Binder design against a Nif11 domain-containing protein

The target is a Nif11 domain-containing protein from Pseudoalteromonas.

Target sequence: MGLNSNGLKQFSENLKKLQNKQSVPLDDLMTDKFIADNTHHKTFEKLLNASGYSVETESDFEVIPDDKWDIHIANCTNFSSWQEMQQAAANEYVSKQLLG

Starting minibinder sequence: KALELSKAELAEYIAQAIGPIIDSGLSLNKLENYLPTKEDRIEFMKELIEILEENDINEEVINKAKKIYEELKSQ

Modelled complex:
């Protein structure tokens, strides 16, 4: 499977849509499928709750110490760090948006 | 760390994803299956390059596509 002449118009449209986004919510990256395939949890919400941190706002997530978050991710996922996990989720998301 | 991917981070991942898509989709065998004439294959690459340039995809990826385009023209 790859690009063909019929797919170039759709690819161009998908690329323009994706380039026009100002941001992508983490919830759109961390789909239930991605989480279930790569972690011990069924959803990102459950993974987050298992960390023991209470996250009601973006500030609550932002202030979680990076080293402790990385340890949590390494303990319950196939990744060594949050950055690695986020990169994997983002790559899957982008590929699906462009080719799907 | 944040609850969303920024526009700048998204742009980086877009560029990273396009290289492998080009590599897997532009193998000689796959192009010949969908685009049997040399002229059709050349036009396909020209249109792809135009799309990449219009969307400000990074120069490294565009140059990869241009090298394939020039190789096709030289055949």
């Amino acid at each position: 499977m790859g690009l063909n002449s019929n797919g170039l118009k759709q690819f161009s449209e998908n690329l323009k849509k994706l380039q026009n986004k100002q941001s992508v919510p983490l919830d759109d990256l961390m789909t239930d499928k991605f989480i279930a395939d790569n972690t011990h949890h069924k959803t990102f919400e459950k993974l987050l709750n298992a960390s023991g941190y209470s996250v009601e706002t973006e500030s609550d997530f932002e202030v979680i110490p990076d080293d402790k978050w990385d340890i949590h991710i390494a303990n319950c996922t196939n990744f060594s760090s949050w950055q690695e996990m986020q990169q994997a989720a983002a790559n899957e998301y982008v590929s699906k948006q462009l080719l799907g | 760390k944040a609850l969303e991917l920024s526009k700048a981070e998204l742009a980086e991942y877009i560029a990273q994803a396009i290289g492998p898509i080009i590599d897997s989709g532009l193998s000689l065998n796959k192009l010949e299956n969908y685009l049997p004439t040399k002229e059709d294959r050349i036009e396909f690459m020209k249109e792809l390059i135009e799309i990449l340039e219009e969307n400000d995809i990074n120069e490294e990826v565009i140059n990869k596509a241009k090298k394939i385009y020039e190789e096709l023209k030289s055949q």

The structures here are predicted, and every verdict on binding is computed from them rather than measured.

What happens if we swap N to K at position 55 of the binder? Prediction: the calculation disfavors it. Both residues lie against target L15 and hydrogen-bond through their backbone to target Q19, but lysine brings a positive charge near target K16. Repulsion is the likely cost, and the starting design remains the parent sequence.

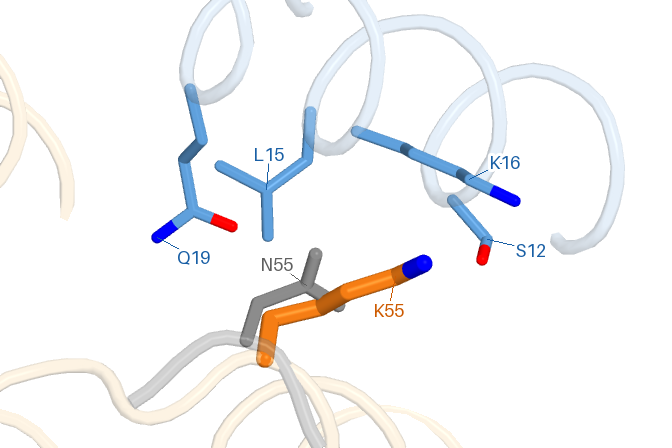
N to K at position 55 beside L15, K16 and Q19, with the old side chain gray, the new one orange and target residues blue. In every panel, a dashed line is a polar contact in that particular model; the text follows the consensus of the predictions, so the two can differ.

How about I to A at position 18, in the binder's first helix? Prediction: this swap is disfavored. Isoleucine nestles against target F11 and L98, whereas alanine only grazes L98. Binder I22 picks up contact with F11, apparently without making up for the lost hydrophobic bulk.

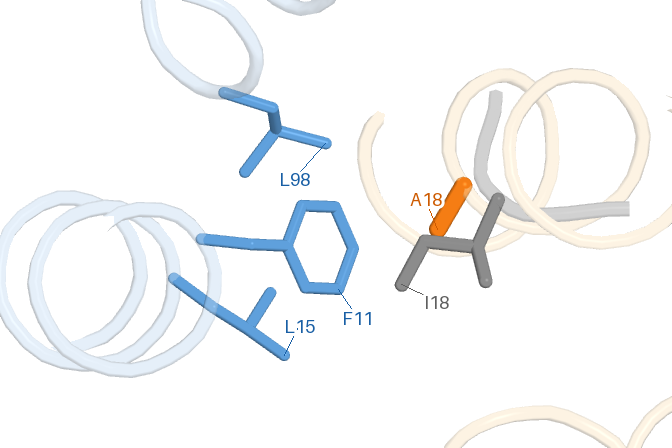
I to A at position 18, with target F11, L15 and L98.

What does L to F at position 5, in the binder's strand, do? Prediction: it is disfavored. The backbone pairing with target V24 and the packing on L29 survive, and the ring also reaches target Q86 and A90. The contacts do not explain the decline, though the ring may fit less comfortably.

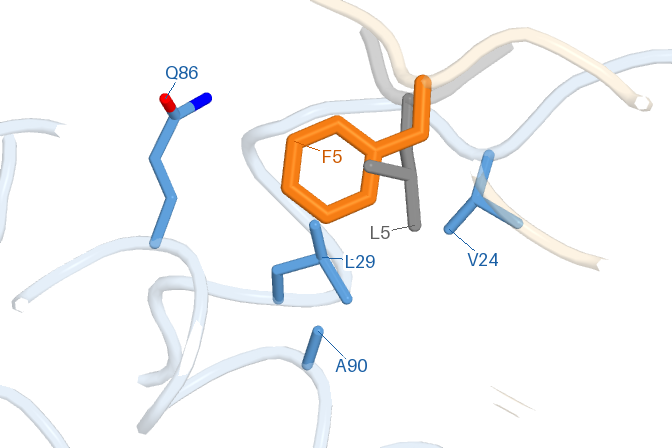
L to F at position 5, with target V24, L29, Q86 and A90.

Does K to R at position 1 matter? Prediction: the calculation is indifferent. Arginine retains the salt bridge to target D66 and the contact with F61, trades target W69 for W82, and loses the hydrogen bond to the I64 backbone. Either long, positive side chain seems to serve, and K1 stays.

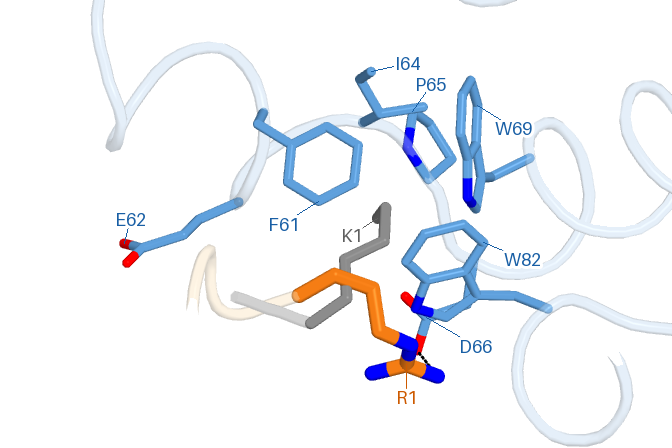
K to R at position 1, with target F61, I64, D66, W69 and W82.

What follows from I to A at position 57, in a binder loop? Prediction: the calculation prefers the parent sequence. Isoleucine covers target L15, while alanine leaves it and merely brushes Q19, probably exposing a hydrophobic surface.

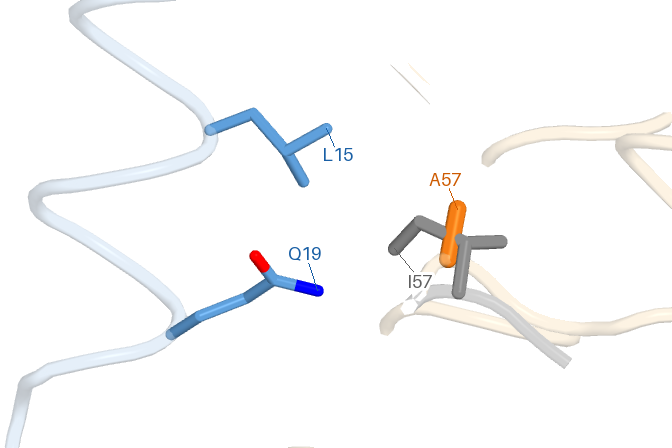
I to A at position 57, with target L15 and Q19.

And Y to R at position 13, in the first helix? Prediction: arginine is disfavored. It keeps tyrosine's contacts with target Q87 and A90 and adds a hydrogen bond to N91. The contacts give no clear cause, but a flat ring may cover this helix better than a flexible, charged chain.

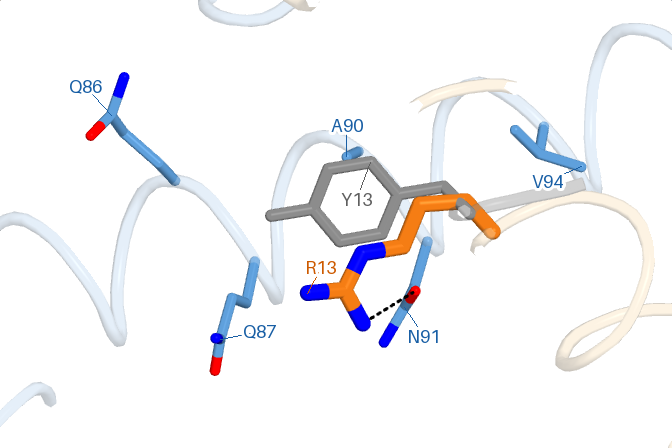
Y to R at position 13, with target Q87, A90 and N91.

How does E to M at position 47, in the third helix, fare? Prediction: the calculation disfavors it. Methionine settles onto target L8, which glutamate hardly reaches, but binder F44 loses target L3 and N4, and binder Y34 loses N4. The local gain may be outweighed by looser packing nearby.

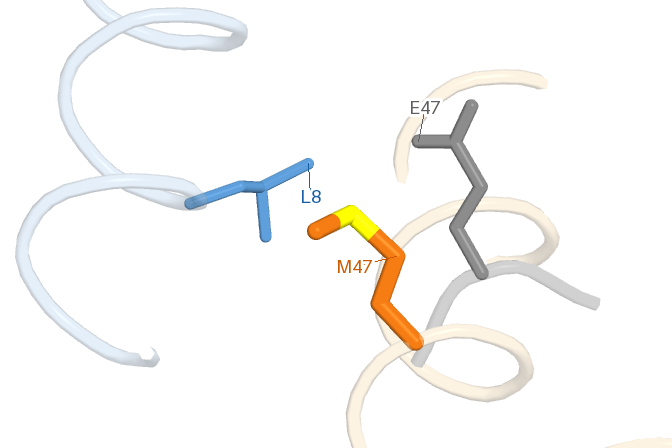
E to M at position 47, with target L8.

Now consider I to W at position 21, in the first helix: what changes? Prediction: the swap is favored by the calculation. Isoleucine packs against target L99 alone, while tryptophan spans M1, F11 and L99, and binder L52 also comes to rest on F11. The broad ring plausibly fills spare hydrophobic space. Binder Y34 loses target N4 here too, so that contact seems dispensable. W21 enters the parent sequence.

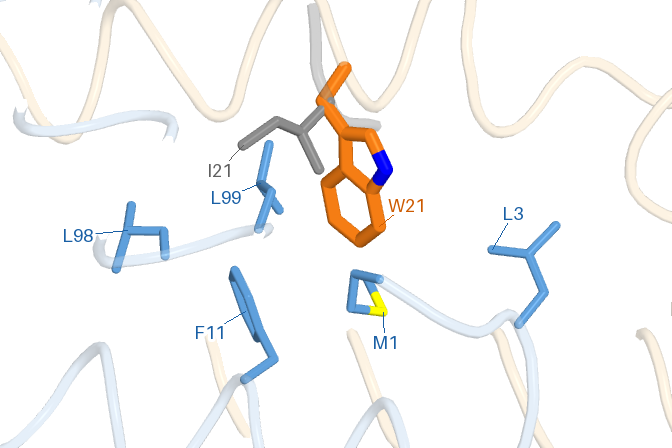
I to W at position 21, with target M1, F11 and L99.

What about I to M at position 57? Prediction: the calculation rates the two about equally. Methionine covers target L15 as isoleucine does. Together with the alanine step, this suggests that hydrophobic reach matters more here than exact shape. I57 stays.

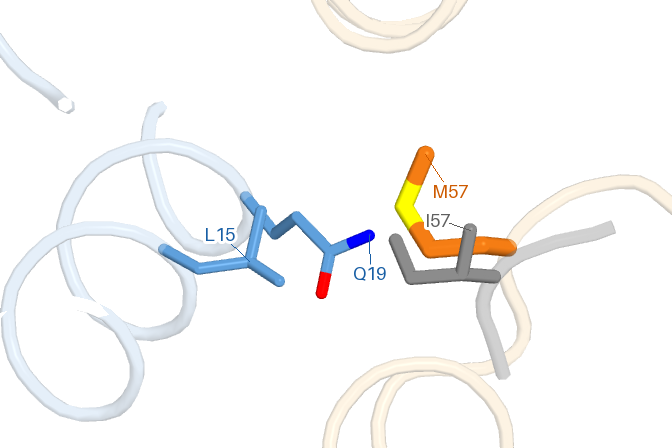
I to M at position 57, with target L15 and Q19.

Where does E to Y at position 4, in the strand, lead? Prediction: it is neither favored nor disfavored. Glutamate touches and hydrogen-bonds to target S23, whereas tyrosine leans on target E58 instead. The exchange appears even, and the parent sequence keeps E4.

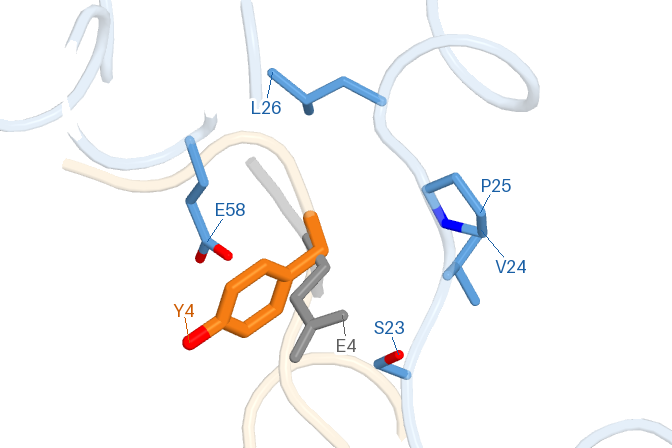
E to Y at position 4, with target S23 and E58.

What if we swap N to E at position 55? Prediction: the calculation sees little difference. Glutamate preserves the contacts with target L15 and Q19 and now touches K16. Given the lysine step, avoiding positive charge seems useful here, yet the opposite charge earns nothing, perhaps because water screens it. N55 stays.

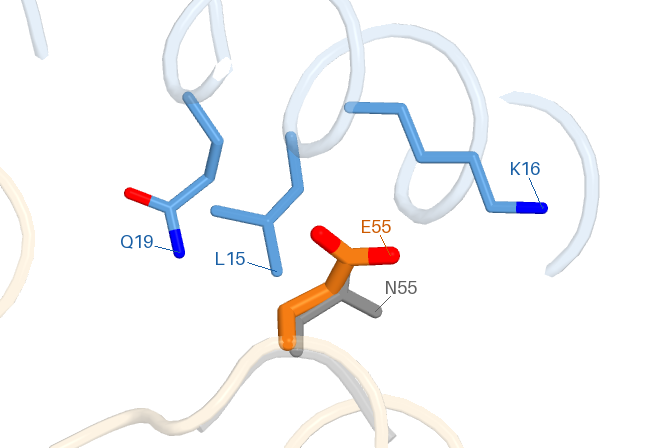
N to E at position 55, with target L15, K16 and Q19.

What comes of L to P at position 52, in the third helix? Prediction: it is strongly disfavored. Leucine rests on target F11, but the proline variant cannot be placed on the target with any confidence. Proline lacks the backbone hydrogen that a helix needs, so a distorted binder is a plausible cause.

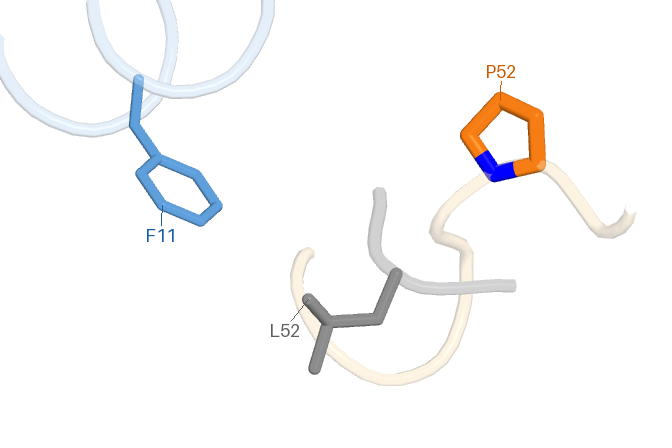
L to P at position 52 near target F11, with the variant laid onto the earlier design's pose.

How is I to K at position 14, in the first helix, judged? Prediction: the calculation disfavors it heavily. Isoleucine sits among target L18, Q19 and V94. Lysine keeps L18, reaches L15 and hydrogen-bonds to Q19, but gives up V94. Placing a charge among these hydrophobic side chains probably costs more than the hydrogen bond repays.

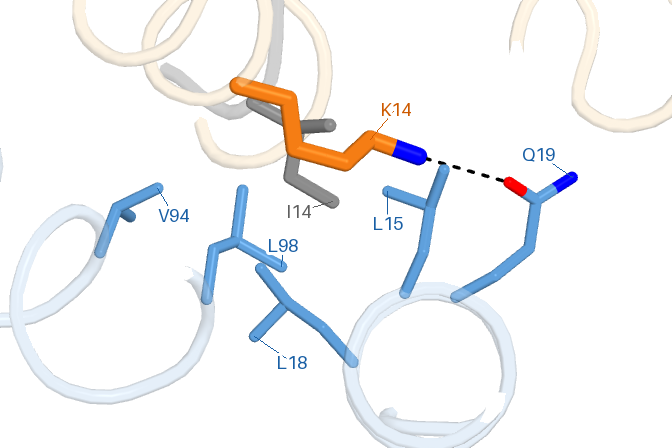
I to K at position 14, with target L15, L18, Q19 and V94.

What is the effect of I to V at position 18? Prediction: valine is disfavored. It still meets target F11 but no longer reaches L98, and binder W21 loses its own contact with F11. As with alanine, a shorter side chain seems to underfill this site.

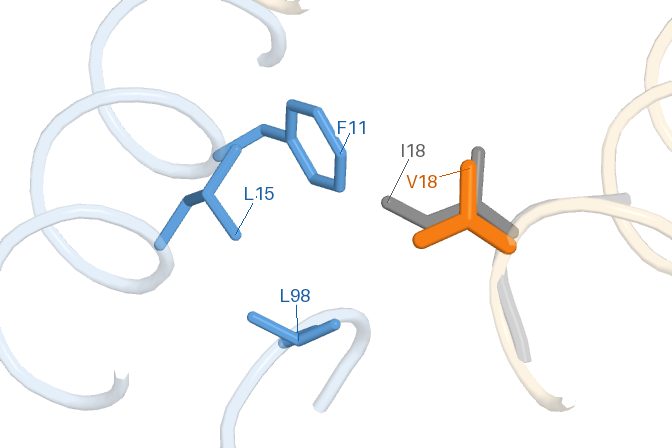
I to V at position 18, with target F11, L15 and L98.

And A to Q at position 17, next door? Prediction: the calculation favors glutamine. It keeps alanine's contact with target V94, extends to S95 and hydrogen-bonds to N91. Elsewhere, binder L3 gains target E62, binder L5 gains A90, and binder K7 bonds to the backbone of target K21. A longer, neutral polar residue seems to suit this partly polar surface, and Q17 joins W21 in the parent sequence.

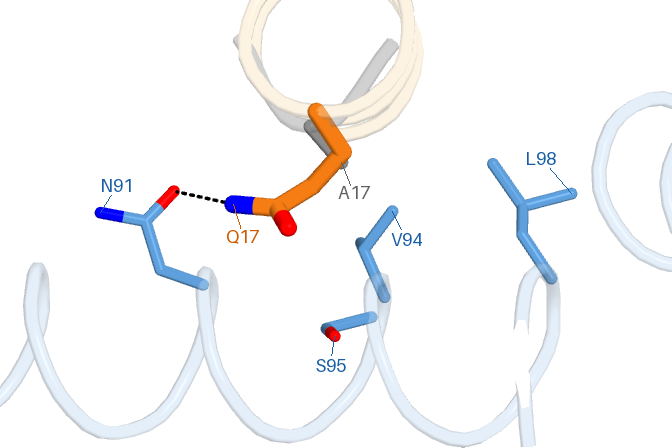
A to Q at position 17, with target N91, V94 and S95.

What happens with L to H at position 5? Prediction: it is disfavored by a wide margin. Histidine still touches target V24 but loses the backbone pairing with it, along with L29 and A90. Binder L3 also loses its backbone bond to target L26 and its packing on E58 and E62. Both rings tried here trail leucine, and the polar one appears to unzip the strand.

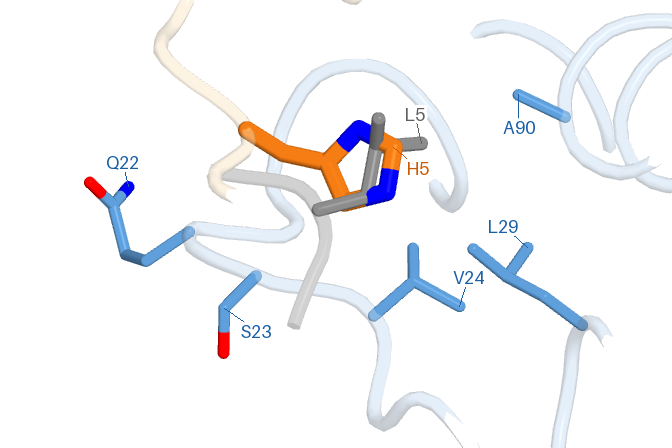
L to H at position 5, with target V24, L29 and A90.

How does F to N at position 44, in the third helix, turn out? Prediction: the calculation strongly disfavors it. Phenylalanine bridges target L3 and L8, while asparagine keeps only L8, and the contacts that binder L3, L5 and K7 gained with the Q17 swap vanish. A small polar residue probably leaves a gap, perhaps in the binder's own core as well.

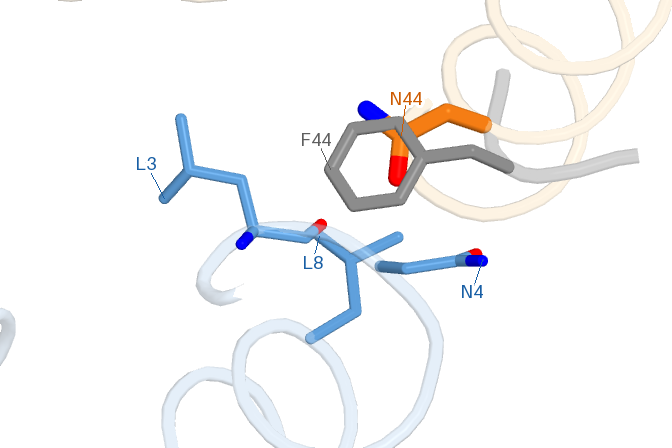
F to N at position 44, with target L3, N4 and L8.

What of E to R at position 4? Prediction: this step is disfavored. Arginine keeps the hydrogen bond to target S23 and adds packing on P25 and E58, yet those same gains by binder L3, L5 and K7 disappear. Since tyrosine reaches E58 without penalty, a slight shift of the strand is a possible cause, though an uncertain one.

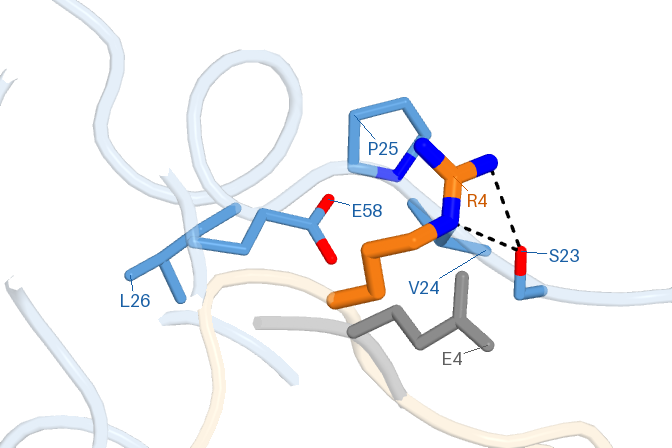
E to R at position 4, with target S23, P25 and E58.

What does P to K at position 20, in the first helix, do? Prediction: lysine is favored by the calculation. Neither residue makes lasting contact with the target. However, binder Q17 now packs on target N91 instead of S95, binder E47 gains target L8, and binder N55 gains K16. The effect is presumably indirect, with the helix settling better once its proline is gone. K20 is kept.

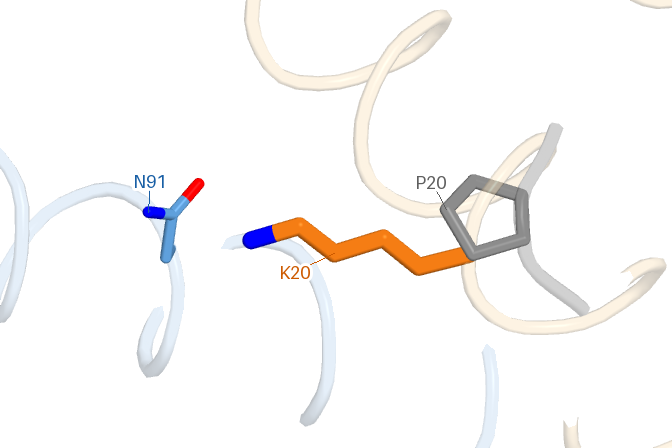
P to K at position 20, with target N91.

The best design overall thus carries Q17, K20 and W21. The calculation favors it strongly over the start, and its interface is confidently predicted.

Final sequence: KALELSKAELAEYIAQQIGKWIDSGLSLNKLENYLPTKEDRIEFMKELIEILEENDINEEVINKAKKIYEELKSQ

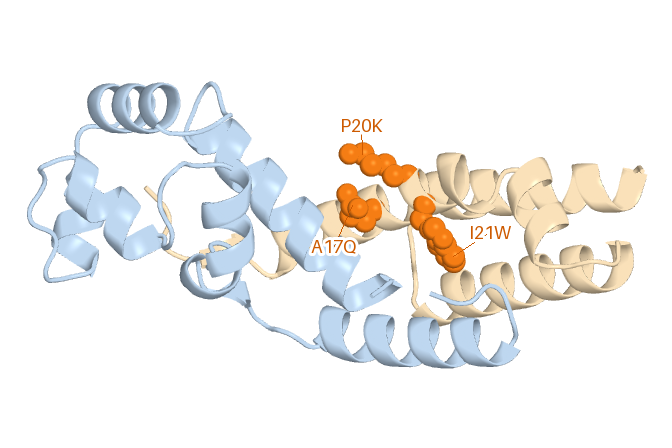
The final complex, with the target pale blue, the binder pale orange and side chains that differ from the start as orange spheres.

So what does this target want? The predictions favor ample hydrophobic cover from the binder's helices: isoleucine at 14 against target L18, isoleucine at 18 against F11 and L98, tryptophan at 21 across M1, F11 and L99, phenylalanine at 44 over L3 and L8, leucine at 52 on F11, and isoleucine or methionine at 57 on L15. They also favor backbone pairing of binder L3 and L5 with target L26 and V24, with leucine the best residue tried at 5. At the more polar edges, they favor tyrosine at 13, glutamine at 17 bonding to target N91, and a positive residue at 1 facing D66.

They disfavor shrinking the hydrophobic side chains or making them polar, lysine at 55 beside target K16, and proline within the helices at 20 or 52. Extra contacts alone are no guarantee, as phenylalanine at 5, methionine at 47 and arginine at 4 and 13 all show.